# Fitting a minibinder to an AlpA family regulator

The surface we are looking at belongs to an AlpA family transcriptional regulator. It runs along a helix near the end of the target chain, taking in the loop that follows and the tip of an earlier helix. A 90-residue minibinder covers it with its second and third helices.

Here is the target: MALAFSPIATPTLLRLPGVCAQVGLSKSQIYRLIRAGDFPPPVRLGANSVAWPADQIGMWVHEKISAVRLV

And here is the starting binder: SASPEGIEADSAEEAMRMADSLLRRIKREIKRAGGRGRSARRSKLKKLYAEVRRTKLSSRRLLRRGKISEQVALTALKFILASAINILEQ

Backbone model:
């Protein structure tokens, strides 16, 4: 099942502080995960400016919570 | 189309109540999709049901255990709720 956002809507972009708040991780934890290929990479807005599509952050959080074993 | 930002839930409890309502609606739609030529739709709805249910139960468990914040739970719940609404309205 593809749990996709609407392809018609322009996604909201989150800056790093907003990403940290939504996933409950620190900046260093997020970049460690990115280096490991285990977190959505940011999109570049300029030479020193990055952001994350909010729907990709929501999808990542959902996938992590859904993977928790229910006993 | 629904987006996670458009889901009006101010607490994880509210989002979980919305999930329960959507689970009932999905179950009704699975029954309606029992006819010939709709098996792909029925399979998609069954997978959606399982994912909504699992997200609700995991979020509740993790919240009760202090493993995630309410905001993290809301992030995951709003994502699956918006996805479910979009699929139901196809």
């Amino acid at each position: 099942m593809a749990l996709a956002f609407s392809p018609i809507a322009t996604p909201t972009l989150l800056r790093l502080p907003g990403v940290c708040a939504q996933v409950g991780l620190s900046k260093s934890q997020i970049y460690r995960l990115i280096r490991a290929g285990d977190f959505p990479p940011p999109v570049r807005l300029g030479a020193n400016s990055v952001a994350w599509p909010a729907d990709q952050i929501g999808m990542w959080v959902h996938e992590k919570i859904s993977a928790v074993r229910l006993v | 189309s629904a987006s996670p930002e458009g889901i009006e839930a101010d607490s994880a409890e509210e989002a979980m109540r919305m999930a329960d309502s959507l689970l009932r609606r999905i179950k009704r739609e699975i029954k309606r999709a029992g006819g010939r030529g709709r098996s792909a739709r029925r399979s998609k709805l069954k997978k959606l049901y399982a994912e909504v249910r699992r997200t609700k139960l995991s979020s509740r468990r993790l919240l009760r255990r202090g493993k995630i914040s309410e905001q993290v739970a809301l992030t995951a719940l709003k994502f699956i709720l918006a996805s479910a609404i979009n699929i139901l309205e196809q």

All the structures and binding effects we discuss are computed predictions, not measurements. At each step, a script makes substitutions in the binder, and we compare the result with the best design so far.

## Step 1: Ile7Leu

We begin with Ile7Leu, which is expected to help. Neither side chain at this loop position keeps in contact with the target, and the binder's Arg61 loses a hydrogen bond to the backbone of target Arg69. The contacts don't explain the gain, but Leu7 is carried forward.

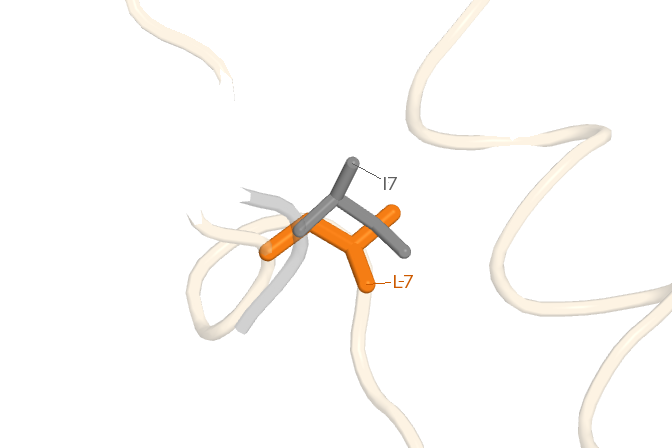
Ile7Leu, with no target residue near enough to draw; close-ups show the old side chain in gray, the new one in orange and target residues in blue. Only one of the repeated predictions is pictured each time, with dashes for its possible hydrogen bonds; the text counts only contacts that most of the models share.

## Step 2: Ser59Trp and Ala76Phe

With Ser59Trp and Ala76Phe together, predicted affinity decreases sharply. Ser59, in helix 2, only grazes the target's Ile65, while Ala76, in helix 3, nestles against target Val61, His62 and Ile65. The variant cannot be placed reliably on the target. Two large rings may crowd the interface, though we can't single out either. Both are dropped.

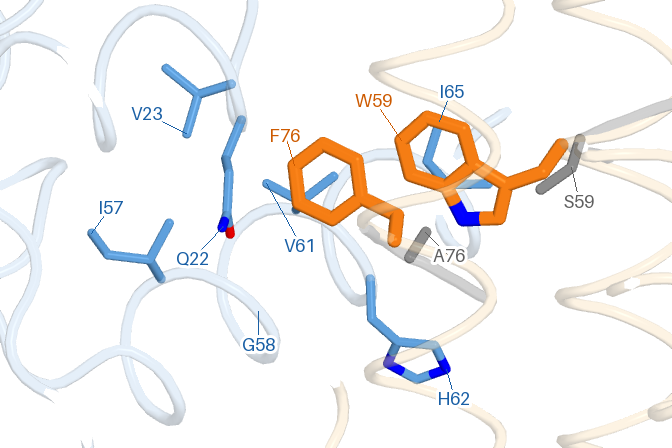
Ser59Trp and Ala76Phe laid onto the earlier pose, near target Val61, His62 and Ile65.

## Step 3: Arg61Tyr

Arg61Tyr, in helix 2, is predicted to be helpful. The arginine lies against the target's Leu70 and, at this stage, hydrogen-bonds to its backbone. Tyrosine gives up the bond but keeps the packing, and its flat ring plausibly makes a better partner for a nonpolar leucine. We keep Tyr61.

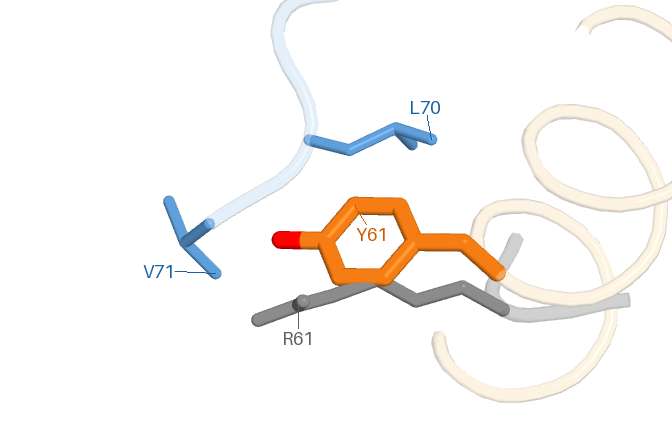
Arg61Tyr beside target Leu70 and Val71.

## Step 4: Phe79Arg

Phe79Arg is expected to hurt badly. The phenylalanine, in helix 3, covers the target's Gly58, Met59 and His62; with arginine, no dependable binding arrangement emerges. Glycine has no side chain, so it probably leaves a shallow patch that suits a ring better than a flexible, charged group. Phe79 stays.

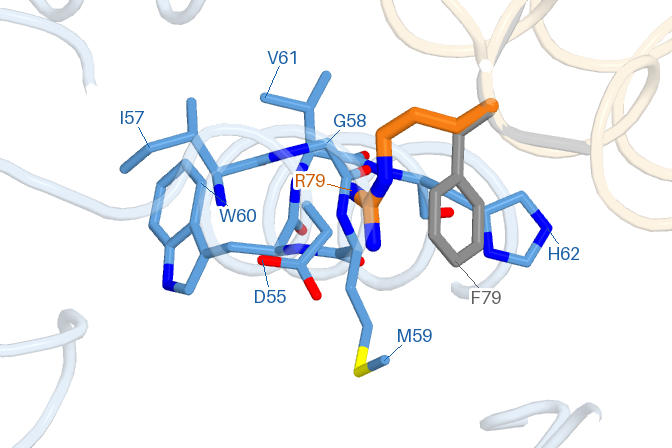
Phe79Arg laid onto the earlier pose, near target Gly58, Met59 and His62.

## Step 5: Leu62Val

For Leu62Val, the predicted decrease in affinity is large. Leucine reaches from helix 2 to the target's Ile65 and Val68, whereas the valine variant's placement is uncertain. Valine is also nonpolar, but it is shorter and less comfortable in a helix, and either could matter. We hold on to Leu62.

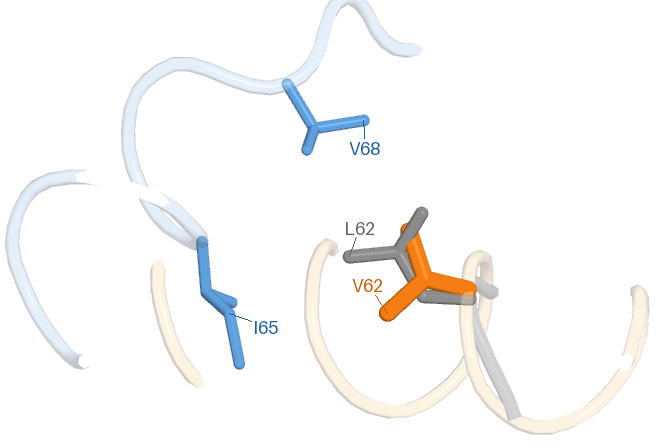
Leu62Val near target Ile65 and Val68.

## Step 6: Leu57Ile and Ser58Lys

When Leu57Ile and Ser58Lys arrive together in helix 2, predicted affinity increases. Position 57 just brushes the target's Leu70, before and after. Ser58 rests against target Ile65, but lysine extends along Ser66 and Leu70 too, and hydrogen-bonds to the backbone of Ser66 and Val68. The binder's Arg54 loses its own bonds to those backbones, along with its packing against Ser66.

Lysine's long stem and charged tip seem suited to the end of this target helix, where backbone carbonyls are exposed. Still, neither substitution is tested alone, so the credit goes to the pair, and both are carried forward.

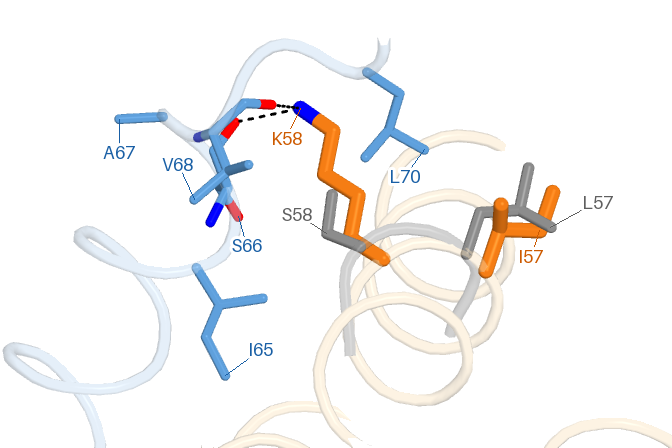
Leu57Ile and Ser58Lys near target Ile65, Ser66, Val68 and Leu70.

## Step 7: Ile80Leu

Ile80Leu is predicted to be harmful. Both isomers touch the target's Leu3 and His62 from helix 3, but with leucine, the binder's Ala76 loses contact with target Ile65. Moving the branch point may alter how the helix sits. We stay with isoleucine.

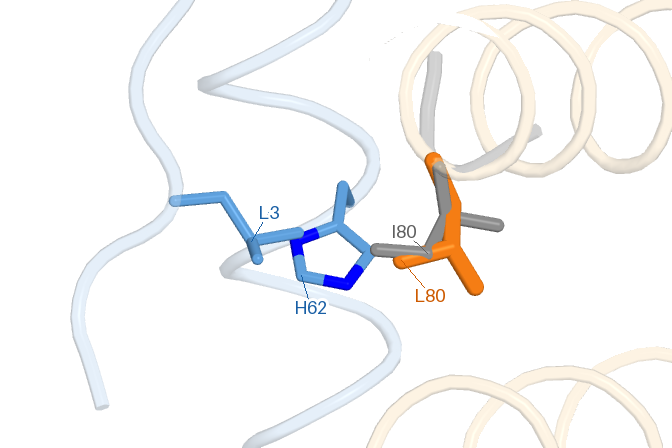
Ile80Leu beside target Leu3 and His62.

## Step 8: Pro4Arg and Ile80Leu

Pairing Pro4Arg with Ile80Leu is expected to hurt. Loop position 4 has no lasting target contact as proline or arginine. Leu80 keeps the target's His62 but loses Leu3, and binder Ala76 again parts from target Ile65. The leucine could account for this result, given the previous step. Neither substitution is kept.

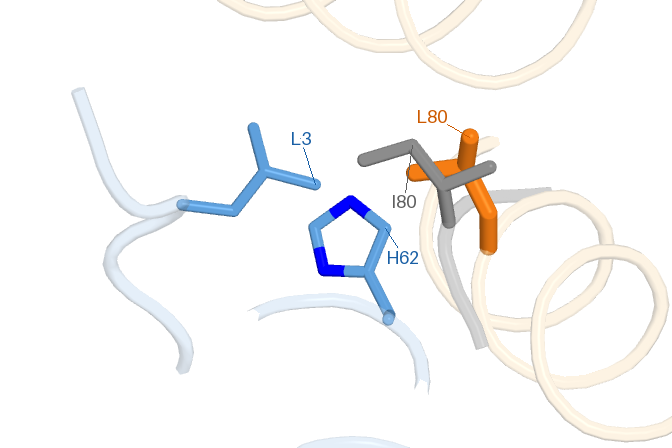
Ile80Leu, from the paired variant, beside target Leu3 and His62.

## Step 9: Ile87Leu

Ile87Leu is predicted to be harmless, with no real gain. Neither residue, late in helix 3, steadily touches the target. Elsewhere, the binder's Glu51 loses its hydrogen bond and packing with target His62, apparently at little cost. The best design so far stands.

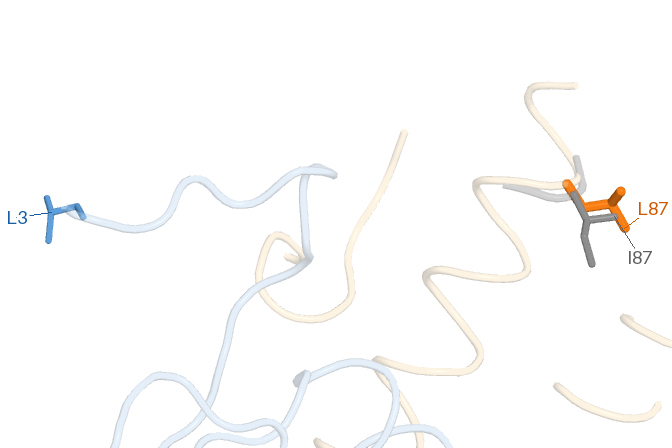
Ile87Leu near target Leu3.

## Step 10: Ala76Val

With Ala76Val alone, predicted affinity decreases steeply. Valine touches the same target residues as alanine: Val61, His62 and Ile65. However, binder Ile80 comes away from target His62, while binder Ile68 meets target Ile65. This suggests that the extra methyl groups shift helix 3 in a space that is already full. Alanine stays.

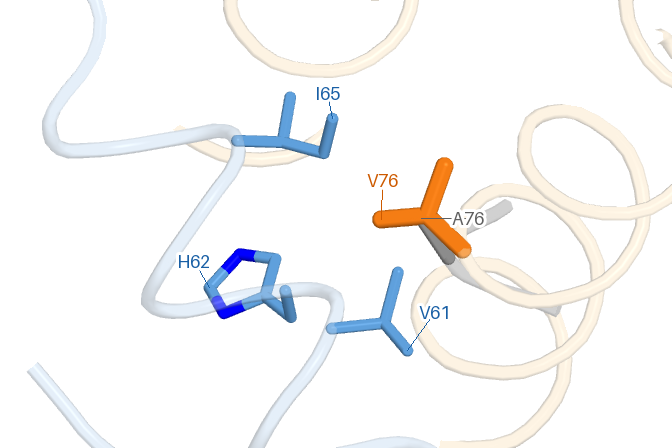
Ala76Val against target Val61, His62 and Ile65.

## Step 11: Ala76Arg

Ala76Arg is expected to hurt a great deal. Where alanine fits against the target's Val61, His62 and Ile65, arginine yields no trustworthy model of the complex. It brings both bulk and charge to a snug, largely nonpolar spot, which is the likely trouble. We discard it.

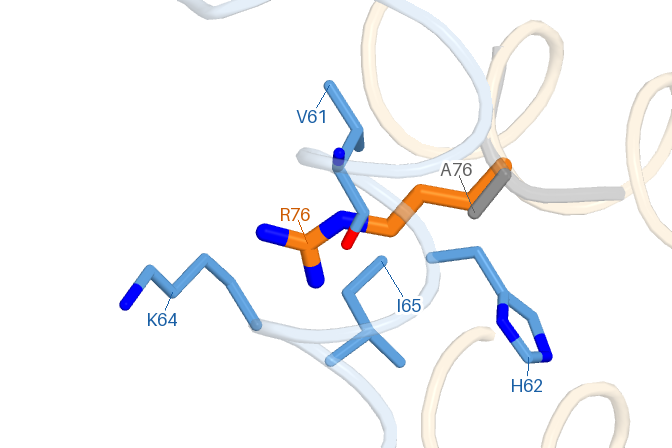
Ala76Arg laid onto the earlier pose, near target Val61, His62, Lys64 and Ile65.

## Step 12: Glu51Arg and Thr55Ser

The combination of Glu51Arg and Thr55Ser, in helix 2, is predicted to be harmful. Glu51 hydrogen-bonds to the target's His62 and Ser66 and leans on the histidine, which arginine scarcely reaches. Ser55 preserves threonine's hydrogen bond to target His62 but not its packing, and binder Ala76 loses target Ile65. Either the charge reversal or the missing methyl could be responsible, and we keep neither.

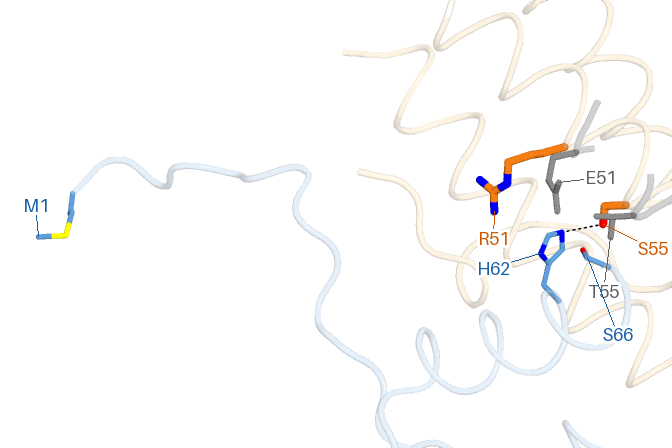
Glu51Arg and Thr55Ser near target His62 and Ser66.

## Step 13: Glu51Ile and Lys58Ile

Next come Glu51Ile and Lys58Ile, and predicted affinity decreases. Ile51 still touches the target's His62, and Ile58 lies against target Ile65, Ser66, Val68 and Leu70, but neither side chain can hydrogen-bond. Binder Arg54 regains its bonds to the backbone of target Ser66 and Val68, while binder Leu62 loses target Ile65. Packing may be a poor replacement for the polar contacts, though we can't say at which position. The pair is set aside.

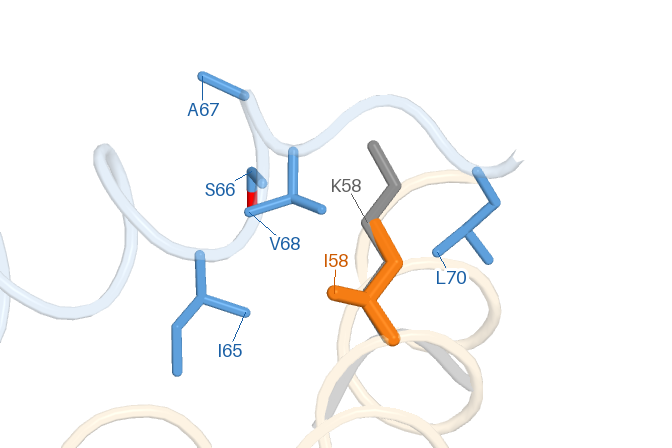
Lys58Ile, from the paired variant, near target Ile65, Ser66, Val68 and Leu70.

## Step 14: Glu51Asp

Glu51Asp is expected to help. Aspartate retains the hydrogen bond to the target's His62, while giving up the packing there and the bond to target Ser66. The contacts alone don't account for the gain; perhaps a shorter acid sacrifices less flexibility in meeting the histidine. Asp51 joins the best design so far.

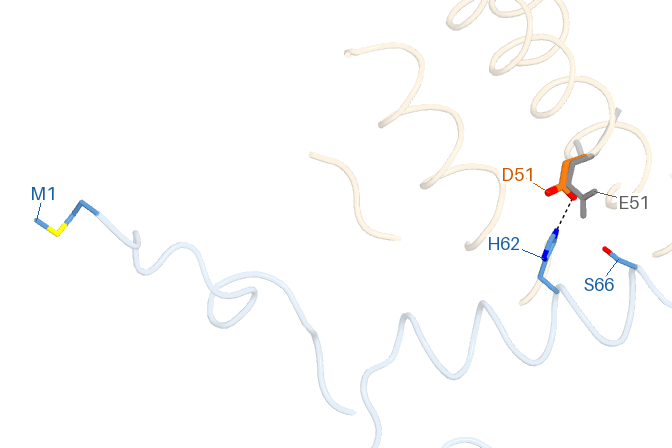
Glu51Asp near target His62 and Ser66.

## Step 15: Glu5Asp and Ala76Ile

Glu5Asp with Ala76Ile is predicted to be very harmful. Beforehand, Glu5 reaches from a loop to the target's Thr12, and Ala76 sits against target Val61, His62 and Ile65. Afterward, the binding position is unresolved. Crowding at 76 would fit the valine and arginine results, but Asp5 may contribute. Both are rejected.

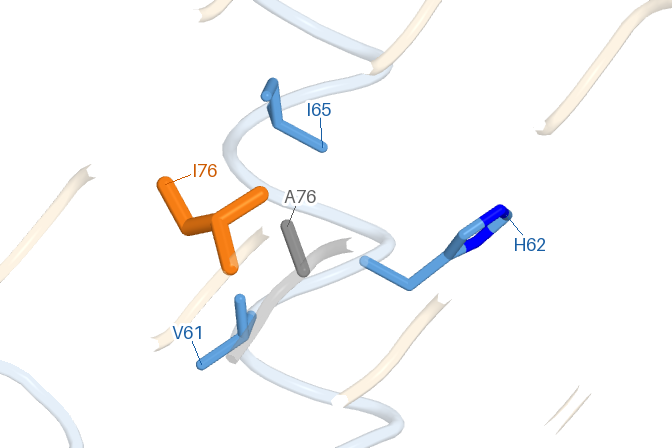
Ala76Ile, from the paired variant, near target Val61, His62 and Ile65.

## Step 16: Ile80Leu

Now Ile80Leu is made in the design carrying Asp51, and predicted affinity decreases. Leucine touches the target's His62 just as isoleucine does, yet binder Ala76 once more loses target Ile65. The repetition suggests that side-chain shape matters here. Ile80 remains.

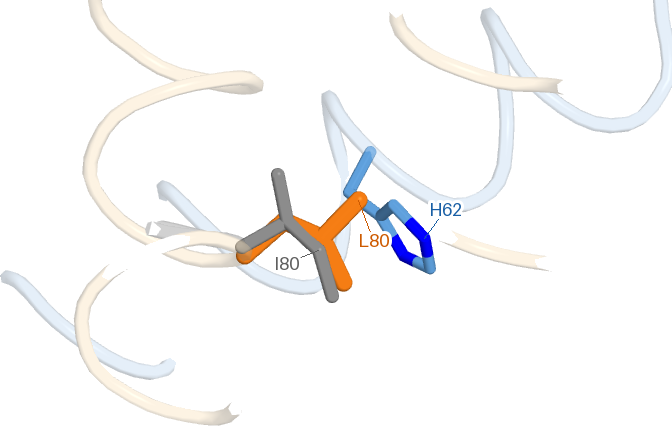
Ile80Leu beside target His62.

## Step 17: Leu63Val

Leu63Val leaves predicted affinity essentially unchanged. Neither residue at this helix 2 position has a persistent target contact. The target's Ile65 trades binder Ala76 for binder Ile68, so losing the Ala76 contact need not be costly in itself. The substitution is not adopted.

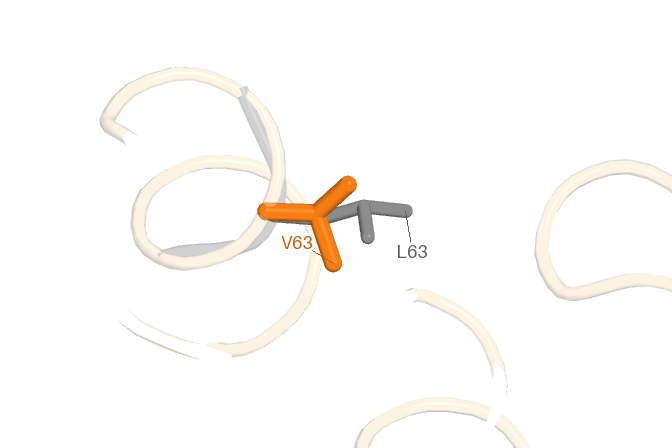
Leu63Val, with the old binder laid onto the new pose and no target residue near enough to draw.

## The resulting design

The best design overall comes from step 14 and carries Ile7Leu, Glu51Asp, Leu57Ile, Ser58Lys and Arg61Tyr. It is predicted to bind far better than the starting design, and its interface is modelled with confidence.

Its sequence is: SASPEGLEADSAEEAMRMADSLLRRIKREIKRAGGRGRSARRSKLKKLYADVRRTKIKSRYLLRRGKISEQVALTALKFILASAINILEQ

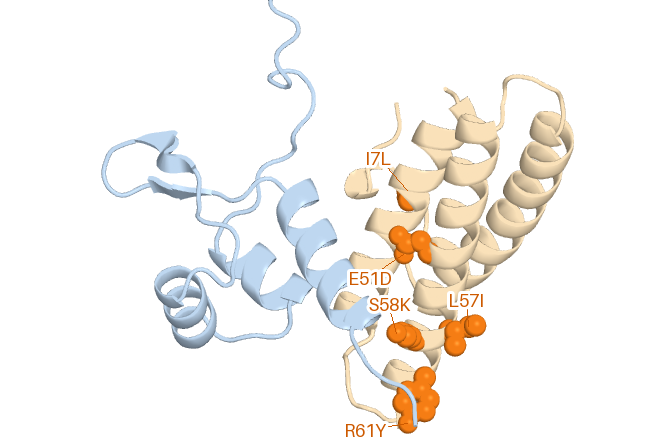
The whole complex, with the target in pale blue, the binder in pale orange and the side chains that differ from the start as orange spheres.

## What this target wants

The predictions favor a closely fitted nonpolar core along the target helix. That means a small alanine at binder position 76, an aromatic Phe79 over target Gly58 and Met59, Ile80 against target His62, and Leu62 reaching target Ile65 and Val68. Binder Val72 and Thr75 extend the interface to target Val23 and Gln22, though neither is varied here.

Around that core, they favor a short acid at binder position 51, hydrogen-bonding to target His62 alongside binder Thr55, and a tyrosine at 61 against target Leu70. Binder Lys58, favored in combination with Ile57, supplies hydrogen bonds to the backbone where the target helix ends.

In the binder, the predictions argue against enlarging Ala76, putting arginine at 79, shortening Leu62 or swapping Ile80 for leucine, and against making 51 and 58 both nonpolar. On this surface, even a substitution that preserves a side chain's chemistry can be expected to hurt if its shape doesn't fit.